Biochemist: The target is a DUF1918 domain-containing protein from Actinomycetota, possibly just one domain of it, and the binder is an antibody Fv.

Target: MRATVGDQILVHGDTVGHHDRRGEVLEVRGNEGEPPYLVRFEDGHTGLVVPGPDAIVVPAQRGS

Starting design: VH: QVQLVQSGAEVKKPGASVKLSCKASGYNFLVGDIHWVRQAPGQSLEWLGWILTRSGKTQYSQKFQDRVTITRDTSARTSYMELSSLRSGDTAVYFCARPNEEIVSGGFEYWGKGTLVTVSS VL: DIQMTQSPDSLAVSLGERATINCKSSQSLYDEWQNKQLLAWYQQKPGQPPKVLIYWASNRASGVPDRFSASGSGTDFTLTISSLQAADVAVYYCHQLASGQQTFGQGTKVEIK

Where does the antibody sit?

Structural biologist: Mostly across strands, where the target offers nonpolar Leu26, Leu38 and Phe41 among charged residues such as Arg21, Glu24 and Arg40. Heavy chain (HC) Trp50 and Leu52 cover target Leu26, while light chain (LC) Trp33 rests on target Val11, Arg21, Phe41 and Val49. Numbering runs sequentially along each chain. All the structures and outcomes here are a model's predictions, plausible but untested by experiment.

Biochemist: What happens with HC D33L and LC Q34E?

Structural biologist: Predicted binding is stronger, and this variant becomes the running best. In CDR-H1, Asp33 has no stable partner, whereas leucine packs against target Leu38, plausibly a better chemical match. LC Glu34 only grazes the target, losing glutamine's packing on Gly47 and hydrogen bond to the Leu48 backbone. HC Leu52 lets go of target Leu38, while the HC Gly32 backbone bonds to target Glu27. Neither substitution can take sole credit.

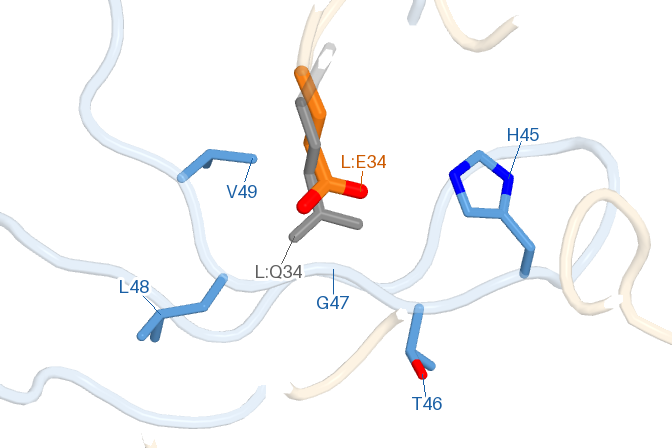
LC Q34E beside target His45 to Val49, with the old side chain gray, the new one orange and target residues blue. In every panel, a dashed line is a polar contact in that particular model; the text follows the consensus of the predictions, so the two can differ.

Biochemist: And HC K57N with LC S99N?

Structural biologist: That variant is far less likely to bind, by the model. In CDR-H2, Lys57 forms a salt bridge with target Glu24 but also lies near the like-charged Arg40. LC Ser99, in CDR-L3, only brushes the target. The variant cannot be placed reliably, so the cause is unclear.

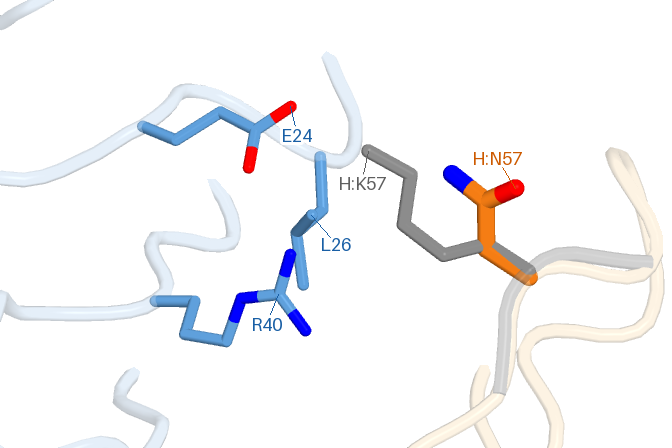
HC K57N, overlaid on the earlier pose, with target Glu24, Leu26 and Arg40.

Biochemist: What about HC L30N and LC S99Y?

Structural biologist: Computed binding is essentially unchanged, so the running best stays. HC position 30 skims target Glu27 before and after, and LC Tyr99 makes only light contact with target Asp43 and His45. The LC Ala98 backbone gains a bond to that histidine, but both substituted positions look peripheral.

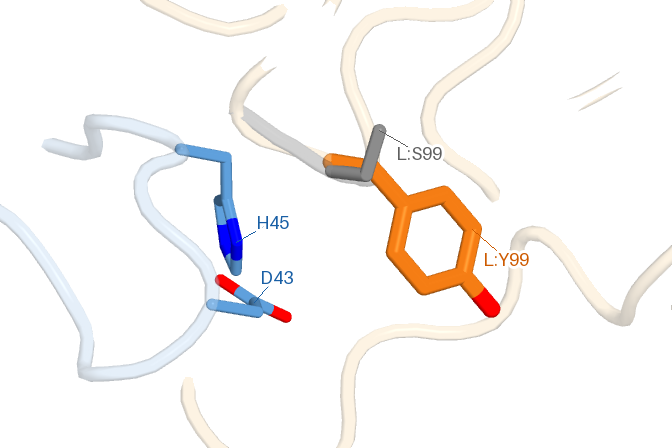
LC S99Y near target Asp43 and His45.

Biochemist: Suppose we combine HC L33Y with LC W33Q, S99H and G100H.

Structural biologist: It ranks much worse, with no dependable pose. HC Leu33 no longer supplies its fit against target Leu38, and LC Gly100, whose backbone bonds to that of target Asp43, acquires a bulky side chain. Glutamine probably cannot replace LC Trp33's broad ring over target Ile9, Val11, Arg21, Phe41 and Val49, though any of these changes could contribute.

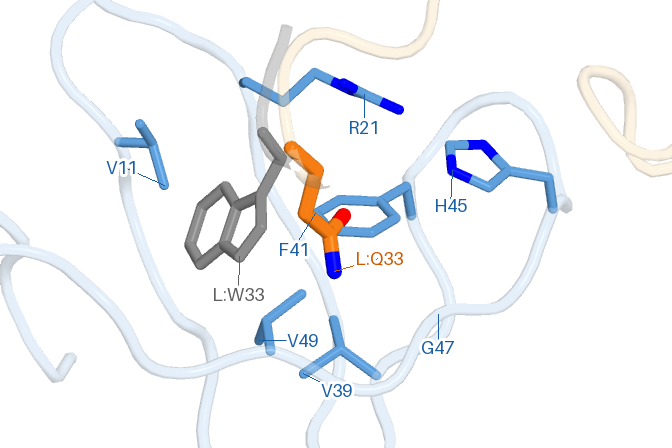
LC W33Q, overlaid on the earlier pose, with target residues including Val11, Arg21, Phe41 and Val49.

Biochemist: How does HC K57E fare alone?

Structural biologist: It is predicted to boost binding and is carried forward. The charge reversal swaps partners: glutamate forms a salt bridge with target Arg40 and now has Glu24 as its like-charged neighbor. I infer that pairing with the arginine is the better bargain. Elsewhere, HC Val104 regains packing on target Gly47, and LC Asp31 trades a salt bridge with target Arg21 for packing on His45.

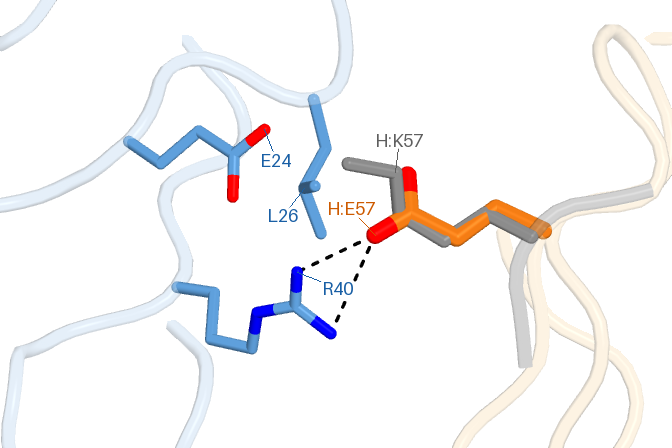
HC K57E with target Glu24, Leu26 and Arg40.

Biochemist: What do HC L30S and LC E32D do?

Structural biologist: The variant ranks about level and is not kept. HC Ser30 grazes target Glu27 just as leucine does. In CDR-L1, the shorter Asp32 preserves glutamate's salt bridge with target Arg21, suggesting that either acid can serve, although LC Asp31 stops packing on target His45.

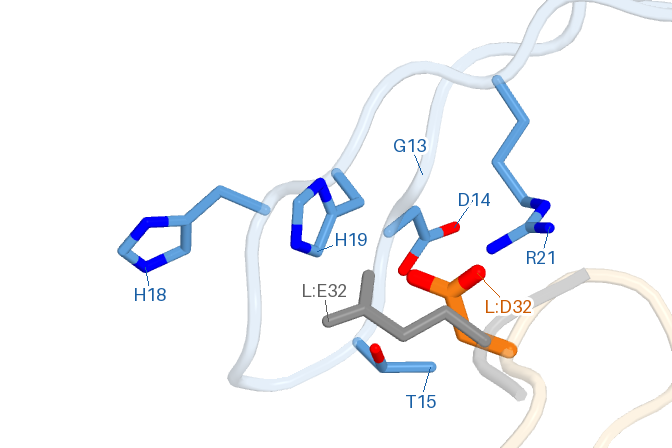
LC E32D near target His18, His19 and Arg21.

Biochemist: And HC G32R with HC W50T?

Structural biologist: Computed binding drops sharply, and no trustworthy pose emerges. In the running best, the Gly32 backbone bonds to target Glu27, and Trp50 spans target Leu26, Arg40 and Thr46. Arginine may crowd that close approach, and threonine is probably too small to cover the same surface.

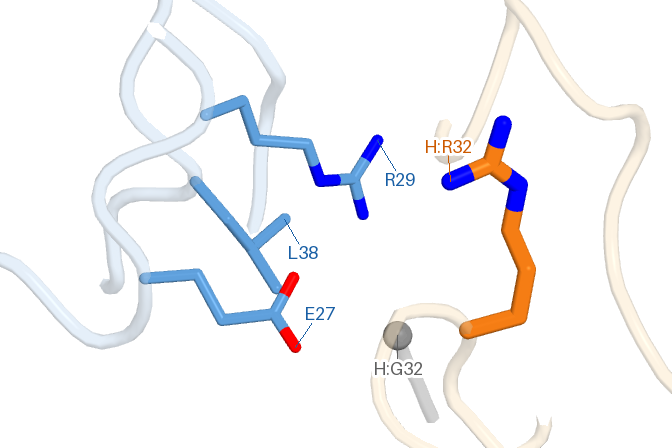
HC G32R, overlaid on the earlier pose, with target Glu27, Arg29 and Leu38.

Biochemist: What about HC L30W, G32M and L52M, plus LC E32D?

Structural biologist: Predicted binding is far weaker, and the placement is uncertain. LC E32D was tolerated earlier, so suspicion falls on the HC. Gly32 again gains a side chain, tryptophan adds bulk at position 30, and flexible methionine replaces the Leu52 that packs on target Leu26 and Glu27.

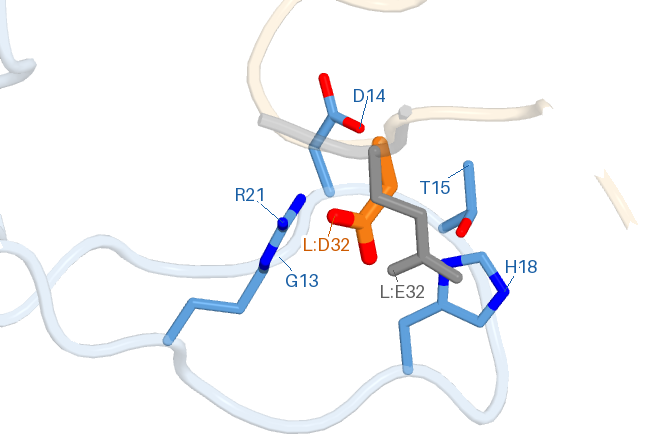
LC E32D with target residues including His18 and Arg21.

Biochemist: What does LC L38F do by itself?

Structural biologist: It ranks worse. This CDR-L1 leucine hardly reaches target His45, while phenylalanine packs against it. LC Asp31 loses its packing and hydrogen bond there and pairs with target Arg21 instead. New bonds to the target from HC Ser105 and LC Leu97 do not rescue the variant. The ring may crowd the histidine's surroundings, so added contact need not help.

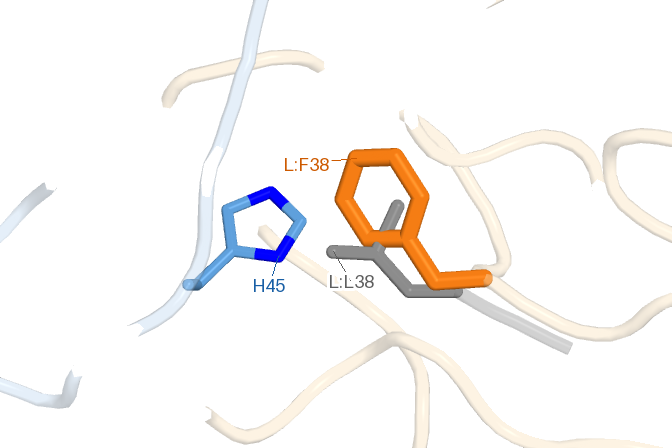
LC L38F beside target His45.

Biochemist: And HC L52T and T58A with LC E32L and L38F?

Structural biologist: This combination is predicted to diminish binding greatly, and it has no convincing pose. LC Leu32 cannot form the salt bridge with target Arg21, and HC Thr52 offers target Leu26 less nonpolar surface. HC Thr58 only skims target Arg40, and L38F is already unfavorable alone. Several losses may add up.

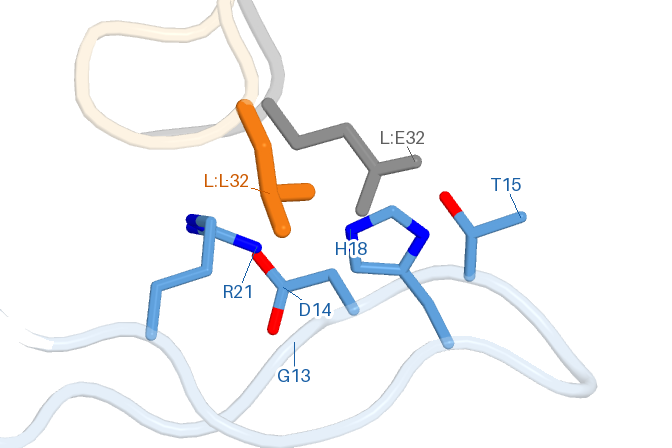
LC E32L, overlaid on the earlier pose, with target residues including His18 and Arg21.

Biochemist: How about HC L52Y and E102Q with LC L38N and S99G?

Structural biologist: By the model, binding is much less likely, and the pose is unresolved. Of the replaced residues, only HC Leu52 packs firmly on the target, at Leu26 and Glu27. Tyrosine may fit poorly there, but the other substitutions could alter loop shape.

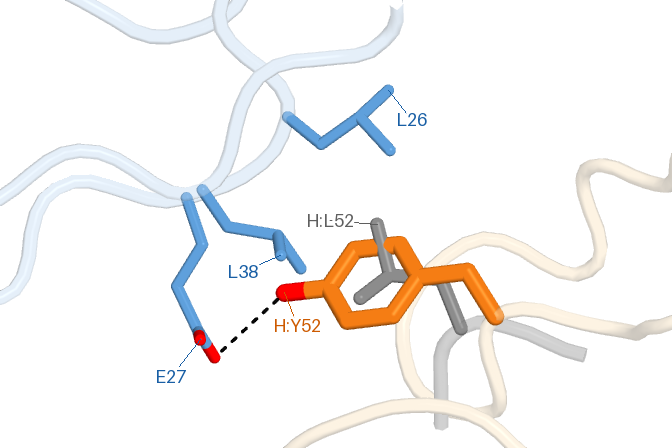
HC L52Y with target Leu26, Glu27 and Leu38.

Biochemist: What comes of HC G32A and LC E34R?

Structural biologist: Computed binding falls steeply, again without a reliable pose. Even a methyl group may be unwelcome where HC Gly32 approaches target Glu27. Alternatively, replacing LC Glu34, which by now packs on target Gly47, with a long cation may disturb that region.

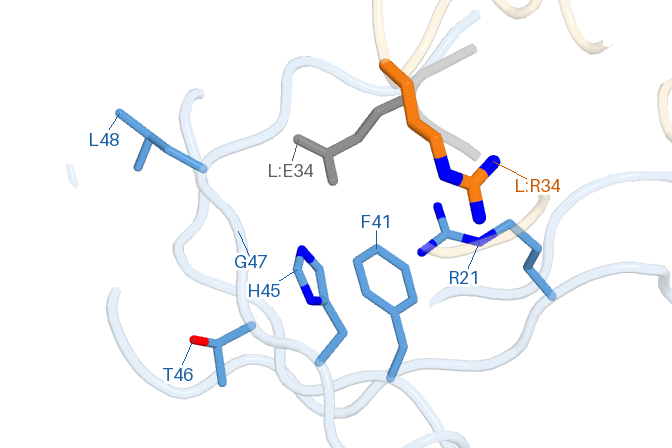
LC E34R with target residues including Arg21, Phe41, His45 and Gly47.

Biochemist: And HC V31I with LC L38Q?

Structural biologist: Predicted binding is weaker. HC Ile31 packs on target Arg29 as valine does. LC Gln38 presses against target His45, while LC Asp31 gives up packing there and bridges to target Arg21. The echo of L38F suggests crowding, though V31I could share the blame.

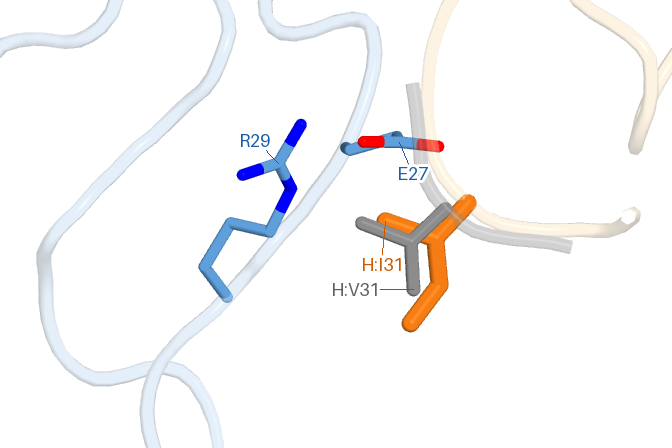
HC V31I near target Glu27 and Arg29.

Biochemist: What about LC L38V and G100L?

Structural biologist: The variant ranks far worse. LC Val38 makes no lasting contact. LC Leu100 keeps the backbone bond to target Asp43 and adds packing on Gly44, but HC Gln59 loses its hydrogen bond to that glycine's backbone. The leucine may be displacing a useful polar contact.

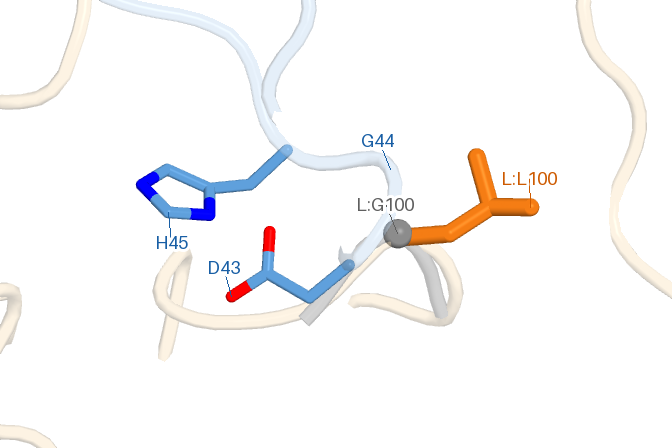
LC G100L beside target Asp43, Gly44 and His45.

Biochemist: And HC S55T and E102Y with LC D31S and L38V?

Structural biologist: Computed binding goes up, making this the running best. The substituted residues themselves touch little. HC position 55 has no stable contact either way, and HC Tyr102, in CDR-H3, brushes target Arg29 and Leu48. LC Ser31 gives up aspartate's hold on target His45 and, like LC Val38, only grazes it.

The gains are nearby: LC Glu32 hydrogen-bonds to the side chain and backbone of target His19, and LC Glu34 packs on target Phe41. HC Trp50 and Leu52 lose their packing on target Arg40 and Glu27, respectively. Smaller side chains may let CDR-L1 settle better, but no substitution is isolated. Val38's presence here also points toward G100L as the previous variant's problem.

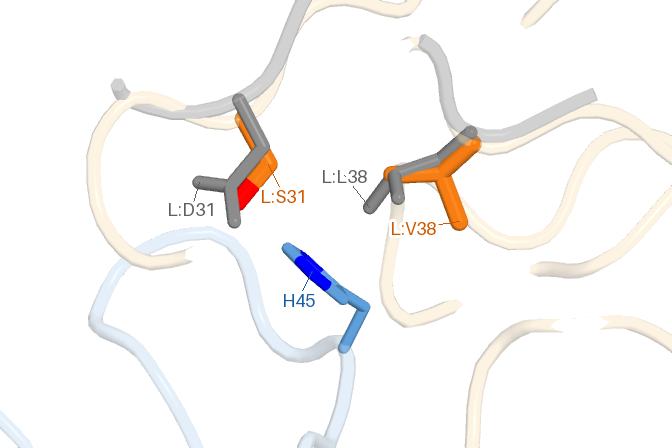
LC D31S and L38V beside target His45.

Biochemist: Which design comes out best overall?

Structural biologist: That one. It carries HC D33L, S55T, K57E and E102Y with LC D31S, Q34E and L38V. Its predicted binding is far stronger than the starting design's, and its interface is modelled with confidence.

Final design: VH: QVQLVQSGAEVKKPGASVKLSCKASGYNFLVGLIHWVRQAPGQSLEWLGWILTRTGETQYSQKFQDRVTITRDTSARTSYMELSSLRSGDTAVYFCARPNEYIVSGGFEYWGKGTLVTVSS VL: DIQMTQSPDSLAVSLGERATINCKSSQSLYSEWENKQVLAWYQQKPGQPPKVLIYWASNRASGVPDRFSASGSGTDFTLTISSLQAADVAVYYCHQLASGQQTFGQGTKVEIK

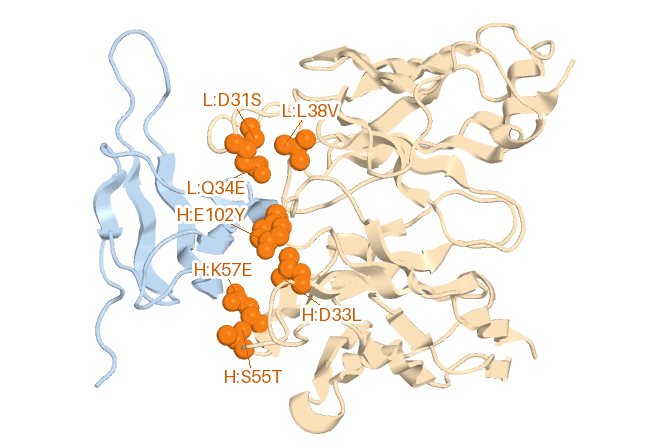
The final complex, with the target pale blue, the binder pale orange and side chains that differ from the start as orange spheres.

Biochemist: So what does this target want from a binder?

Structural biologist: The predictions favor nonpolar cover for its strands: HC Trp50 and Leu52 on target Leu26, HC Leu33 and Val104 on target Leu38, and LC Trp33 across target Ile9, Val11, Arg21 and Phe41. They favor acids facing its arginines, with HC Glu57 at Arg40 and an acid at LC position 32 for Arg21. The clearest single gain is K57E.

They also favor keeping HC Gly32 and LC Gly100, whose backbones bond to target Glu27 and Asp43, and a compact side chain at LC position 38, near target His45. HC position 30 and LC position 99 accept some substitutions without gain. Avoid phenylalanine at LC position 38, and be wary of replacing those glycines, either tryptophan or HC Leu52, though the evidence against those replacements comes only from combined substitutions.